# A nanobody against a MoaF-like domain

The nanobody covers a sheet of strands, rich in aromatic and aliphatic side chains, and the neighbouring loops of a MoaF-like domain-containing protein from Pseudomonadota. All structures and binding changes here are computational predictions rather than experimental observations.

Target sequence: MNTNSTPQKPLFAGRSFRVDYDGLSAHNIYSEDGESIHYAIVAGPYAGATGEARCAWQEISEGVYAISWQEADGATVVHVDDFVRGRSMAFFTAADKAFYRMQGPLTALADPSATQR

Starting nanobody: EVQLVESGGGLVQPGGSLRLSCAASGFTISDYYVSWVRQAPGKGLEWIGRIDTEGDTAYNPSLKSLVTISRDNSKNTLYLQMNSLRAEDTATYYCARVRQKKFSYGYGLHGFDYWGQGTTVTVSS

Modelled complex:
Amino acid sequence: MNTNSTPQKPLFAGRSFRVDYDGLSAHNIYSEDGESIHYAIVAGPYAGATGEARCAWQEISEGVYAISWQEADGATVVHVDDFVRGRSMAFFTAADKAFYRMQGPLTALADPSATQR
Amino acid sequence: EVQLVESGGGLVQPGGSLRLSCAASGFTISDYYVSWVRQAPGKGLEWIGRIDTEGDTAYNPSLKSLVTISRDNSKNTLYLQMNSLRAEDTATYYCARVRQKKFSYGYGLHGFDYWGQGTTVTVSS
Repeated sequence: MNTNSTPQKPLFAGRSFRVDYDGLSAHNIYSEDGESIHYAIVAGPYAGATGEARCAWQEISEGVYAISWQEADGATVVHVDDFVRGRSMAFFTAADKAFYRMQGPLTALADPSATQR
Repeated sequence: EVQLVESGGGLVQPGGSLRLSCAASGFTISDYYVSWVRQAPGKGLEWIGRIDTEGDTAYNPSLKSLVTISRDNSKNTLYLQMNSLRAEDTATYYCARVRQKKFSYGYGLHGFDYWGQGTTVTVSS
């Protein structure tokens, strides 16, 4: 039995991803240790908005993560991100307690120069 | 009473162009973010683009080269210019006003408080 508890980085650490939900697309940029997110809304009613948060994560099966954070206004975001199949589900509770579920493609942002147009 | 009324839809051939209008009443259109959204038959809603209170636009990246949003504040009217239309652009086109709540990550299309009735565009030969 291996008792070495060397921390494992989540596979999304230091990487950026695009999520495409119905009416909302975002670029999610994770810190090197995977414990914070910077995001930019790139499509939807609030395109151009950005935010930052400390996030927490749990690998729930190989390559599938629950990733969560709280917005400054108290709203909560929980992603279930399947990095193997390229799919994301998101659960959003707004500060006024309205509750929304979204899902769609999850795509790695591997070459920013390819999106220059 | 807040209203948004779209017009200008119809039948157009592939490769054609069309300009849609959205007349606003009951509010000043330049005081709100306003979007164009479309729904193809049997499909979900697809956000096209928005204009902000300063007149700056943002677009769905997949549609950016095909569409232009503008606003005429003296007529309280929003426009959508569409070019190089394809059969896949067949849809009902709506304008929708963005609620005046503080932004938060997950609003998406739930960020709208008023919608128009829509105008139908059919792209067919």

Numbering is sequential along each chain, with no antibody scheme applied. Each variant makes substitutions in the nanobody and is compared with the template, the best design so far.

## The target's loops and the CDRs around them

Binder G111, in CDR3, only grazes target Y46. What happens when G111I gives it a side chain?

Result: The modelled interaction gets stronger, and the variant becomes the template. I111 packs against target P45 and Y46. Binder Y33 also gains contact with Y46, and the backbone of binder R99 hydrogen-bonds to it, while binder Y107 loses target Y100. Isoleucine probably fills a hydrophobic gap beside the loop.

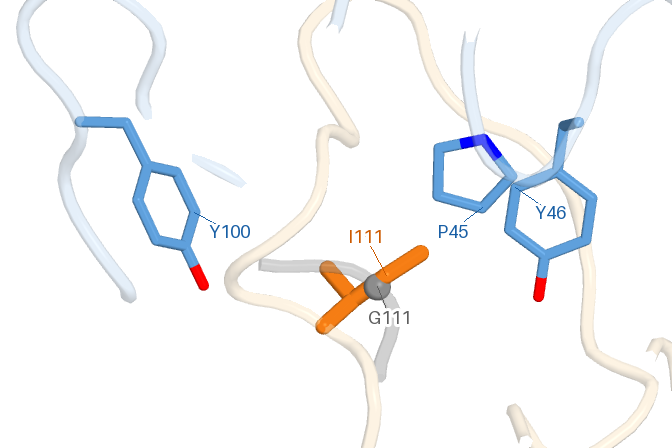
G111I is shown with target P45, Y46 and Y100, the old residue in gray, the new in orange and the target in blue. Dashes in these pictures mark polar contacts in a single prediction; the text counts only contacts that most of the models share.

In CDR1, Y33 rests on target Y46 and S35 brushes target P45, while CDR3's Y107 contacts target Y46, F92 and A94. How does Y33R+S35F+Y107H fare?

Result: Predicted affinity is much lower, and no reliable binding pose emerges. Lost tyrosine packing or crowding at position 35 could be responsible, but the effects cannot be separated.

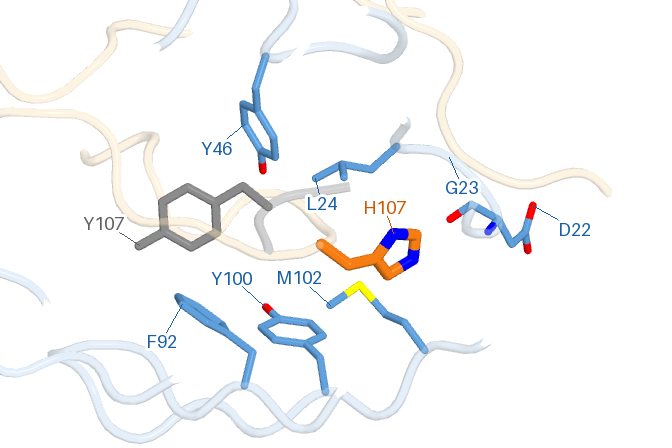
Y107H is shown with target residues including Y46, F92 and Y100.

On another loop, target G23 lies against CDR3's L109. What does L109F do?

Result: Predicted affinity is higher, so F109 joins the template. It covers target D22 as well as G23, although binder R99 and I111 lose their contacts with target Y46. A flat ring may suit the exposed backbone around a glycine.

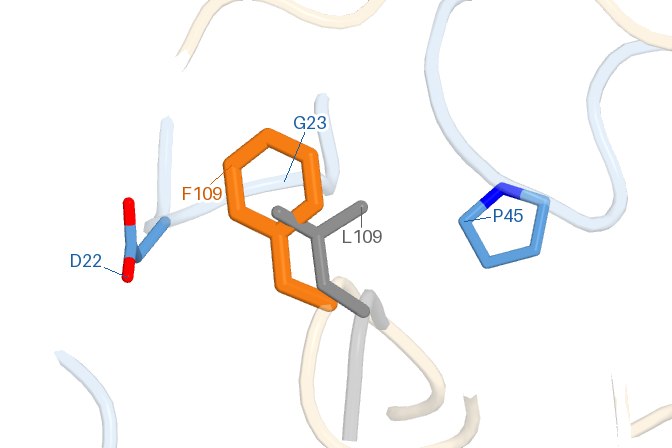
L109F appears beside target D22, G23 and P45.

Next door, binder H110 leans on target Y100. What follows from H110I?

Result: The modelled interaction gets much weaker, and the nanobody cannot be placed with confidence. Histidine's flat, polar ring probably fits against the tyrosine in a way that branched isoleucine cannot.

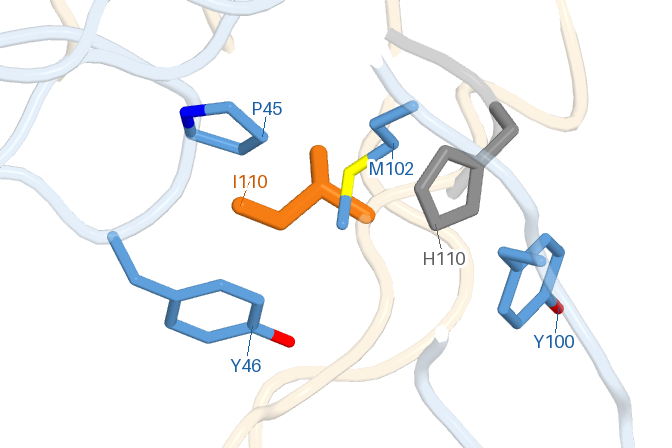
H110I is laid onto the template's pose near target P45, Y46, Y100 and M102.

## The sheet and the adjoining loop

Within CDR3, Q100 has no steady target contact. K101 forms a salt bridge with target D96 and a backbone hydrogen bond to target Y46, and F103 contacts target Y39, I41, Y46 and A49. Where does Q100N+K101T+F103P lead?

Result: The modelled interaction gets stronger, and all three substitutions enter the template. N100 still has no steady partner, T101 keeps the backbone bond and adds a hydrogen bond to target Y46, and P103 touches only Y46. Binder R99 takes over the salt bridge, while binder Y105 gains packing on target N28 and a hydrogen bond to target H79. Proline may stiffen CDR3 in a useful shape, though no single substitution can be credited.

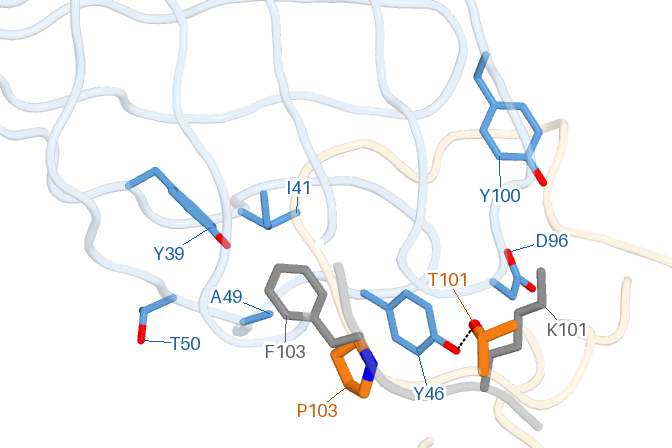
F103P and K101T are shown with target Y39, I41, Y46, A49 and D96.

CDR2's A58 touches target A47. Binder Y105 sits among target A26, N28, Y39, I41, W69, V77 and H79, hydrogen-bonding to N28 and H79, and binder Y107 meets target Y46, F92, A94 and Y100. What comes of A58I+Y105S+Y107M?

Result: Predicted affinity is far lower, with no dependable pose. Removing the rings probably strips much of the packing from the sheet, although A58I may contribute.

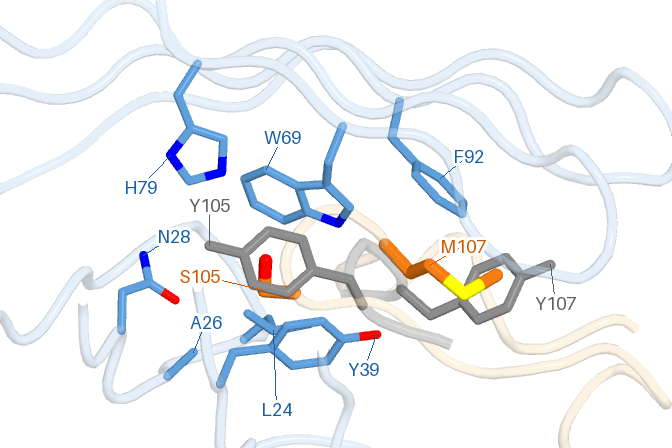
Y105S and Y107M are shown with target N28, Y39, W69, H79 and F92.

R50, in CDR2, hydrogen-bonds to the backbone of target A47. How does the complex respond to R50V?

Result: The modelled interaction gets much weaker, and its geometry is uncertain. The likely reason is that valine has neither arginine's reach nor its side-chain hydrogen-bond donors.

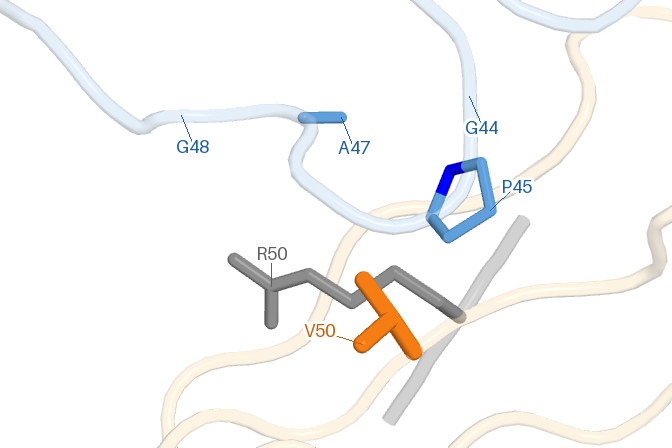
R50V appears beside target G44, P45, A47 and G48.

Binder Y33 and I111 contact target Y46 and P45 respectively, while CDR3's G106 skims target L24, F92 and M102. What is the effect of Y33I+G106V+I111V?

Result: This variant has much lower predicted affinity. I33 and V111 keep those partners, and V106 packs against target F92 and A94. Binder S104 loses F92, while binder Y105 gains it but gives up its packing on target N28 and its hydrogen bond to target H79. Valine at 106 may displace its neighbours, though it is not tested alone.

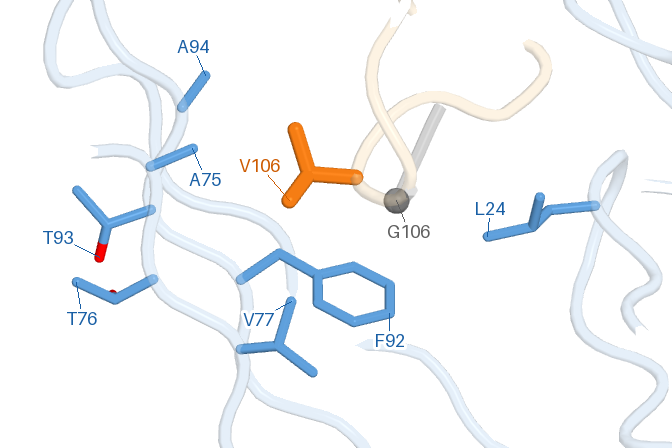
G106V is shown with target L24, V77, F92 and A94.

Binder Y105 occupies a largely hydrophobic pocket in the sheet, with hydrogen bonds to target N28 and H79. What does Y105V do on its own?

Result: The modelled interaction gets far weaker. V105 retains only target Y39 and I41, and the hydrogen bonds disappear. Valine seems too short to fill the pocket, and it has no hydroxyl for the polar partners.

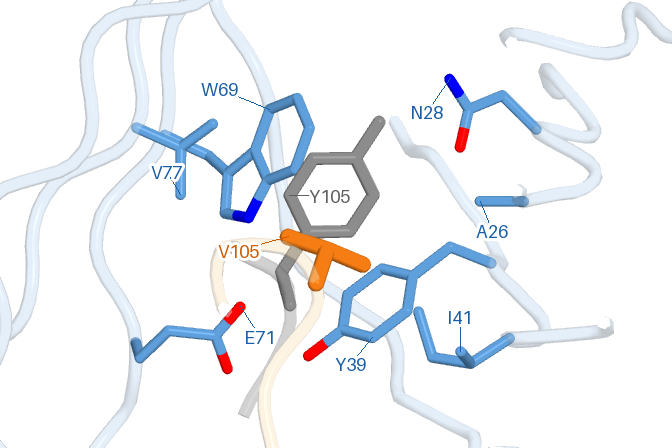
Y105V is shown with target A26, N28, Y39, I41, W69 and V77.

Return to binder R50 and its bond to the backbone of target A47. What about R50L, with a longer side chain than valine?

Result: Predicted affinity is again much lower, without a trustworthy pose. Neither aliphatic replacement can donate a side-chain hydrogen bond, which suggests that arginine's polar tip matters.

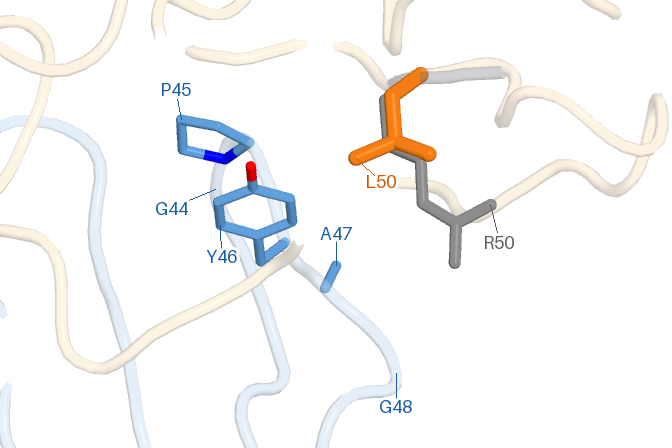
R50L is laid onto the template's pose beside target G44 through G48.

CDR3's S104 rests against target F92. How does S104K change things?

Result: The modelled interaction gets much weaker, and no convincing arrangement is found. A long, charged lysine may be hard to accommodate where serine meets the aromatic ring.

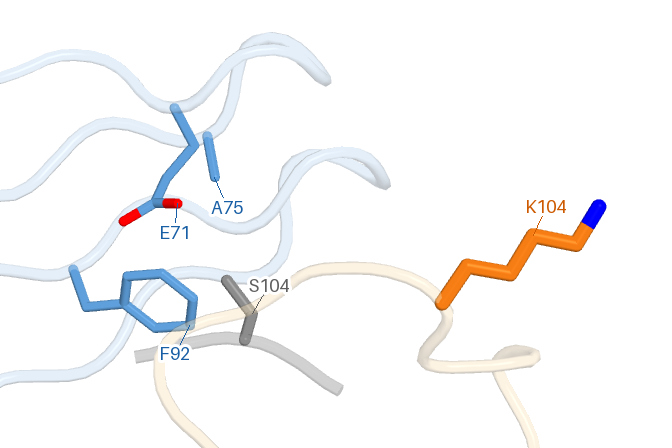
S104K is laid onto the template's pose near target E71, A75 and F92.

## From the D22 loop across the sheet

Binder Y33 contacts target Y46, and CDR2's E54 has no steady partner. Binder F109 covers target D22 and G23, with a backbone-to-backbone hydrogen bond to D22. What happens with Y33T+E54D+F109W?

Result: Predicted affinity is much lower. T33 loses target Y46 and D54 stays unengaged, while W109 hydrogen-bonds to target D22 and packs on D22, G23 and P45. Binder W47 and R50 gain contacts with P45, and binder I111 with Y46. However, W47 loses its packing on target A43 and its bond to target G44, and binder A58 leaves target A47. The grip on this loop appears to shift unfavourably, but which substitution causes that is unclear.

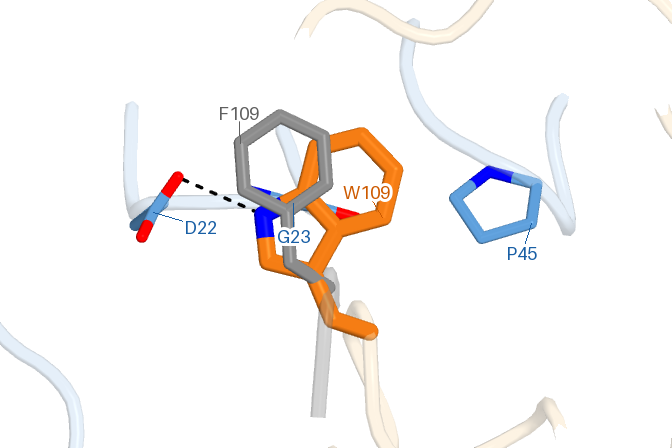
F109W appears with target D22, G23 and P45.

Back in the pocket, binder Y105 reaches from target Y39 and I41 to N28, W69 and H79. How does Y105I compare?

Result: The modelled interaction gets far weaker, with I105 touching only target Y39. As with valine, hydrophobicity alone apparently cannot replace tyrosine's shape and hydroxyl.

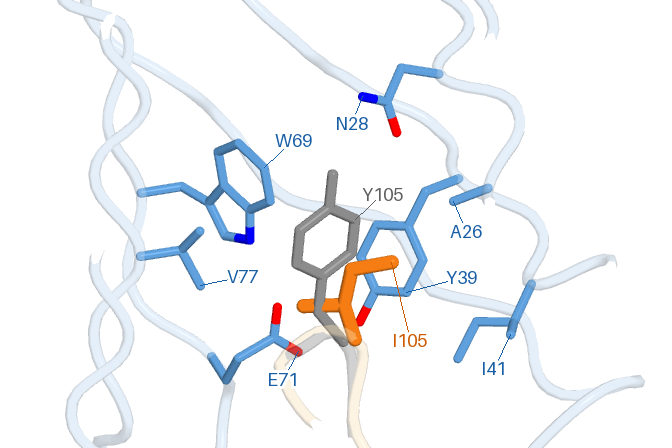
Y105I is shown with target A26, N28, Y39, I41, W69 and V77.

The same tyrosine hydrogen-bonds to target N28 and H79. What if Y105D puts a carboxylate in its place?

Result: Predicted affinity is much lower, and the pose is unresolved. Aspartate is probably too short to reproduce those bonds, and burying its charge among hydrophobic residues would be costly.

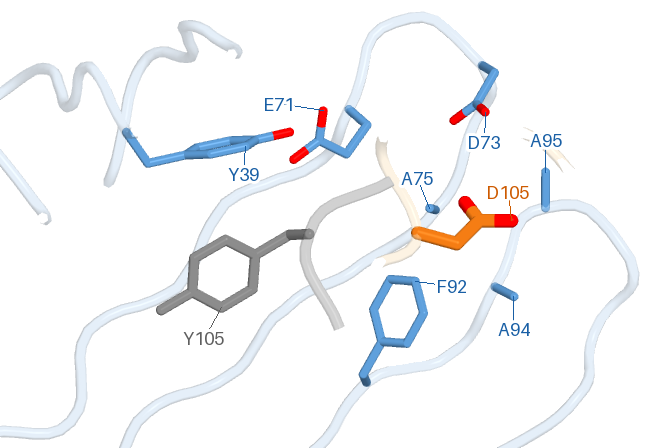
Y105D is laid onto the template's pose near target Y39, E71, D73 and F92.

Binder Y107 lies against target Y46, F92, A94 and Y100. What does the larger ring of Y107W bring?

Result: The modelled interaction gets much weaker. W107 keeps target F92, A94 and Y100 but loses Y46. Binder R99 loses its salt bridge to target D96, and binder F109 its backbone bond to target D22. The extra bulk may push CDR3 out of position.

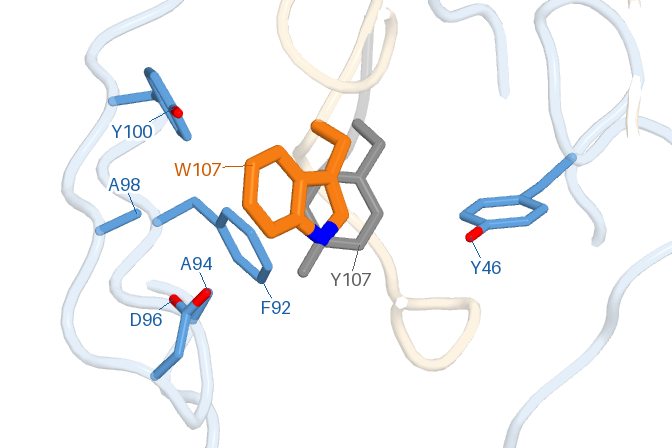
Y107W is shown with target Y46, F92, A94, D96 and Y100.

## The whole interface

The best design carries Q100N+K101T+F103P+L109F+G111I. Its predicted affinity is much higher than the starting nanobody's, and its interface is modelled with confidence.

Final nanobody: EVQLVESGGGLVQPGGSLRLSCAASGFTISDYYVSWVRQAPGKGLEWIGRIDTEGDTAYNPSLKSLVTISRDNSKNTLYLQMNSLRAEDTATYYCARVRNTKPSYGYGFHIFDYWGQGTTVTVSS

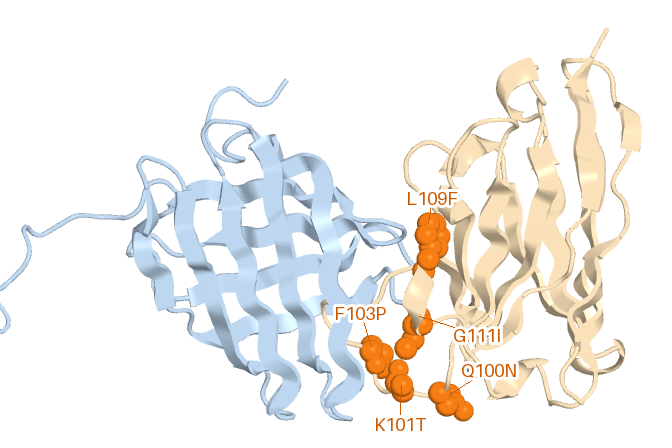
The final complex shows the target in pale blue and the binder in pale orange, with side chains that differ from the start as orange spheres.

On the sheet, the predictions favor tyrosine at binder position 105, filling the pocket and hydrogen-bonding to target N28 and H79. They also favor tyrosine at 107, spanning target Y46 and F92, and histidine at 110 against target Y100.

At the loops, they favor arginine at binder position 50 for the backbone of target A47, isoleucine at 111 against target P45, and phenylalanine at 109 over target D22 and G23. Binder N100, T101 and P103 are supported only as a set.

They argue against aliphatic replacements at binder positions 50, 105 and 110, aspartate at 105, lysine at 104 and tryptophan at 107. Less directly, they suggest keeping glycine at 106 and tyrosine at 33.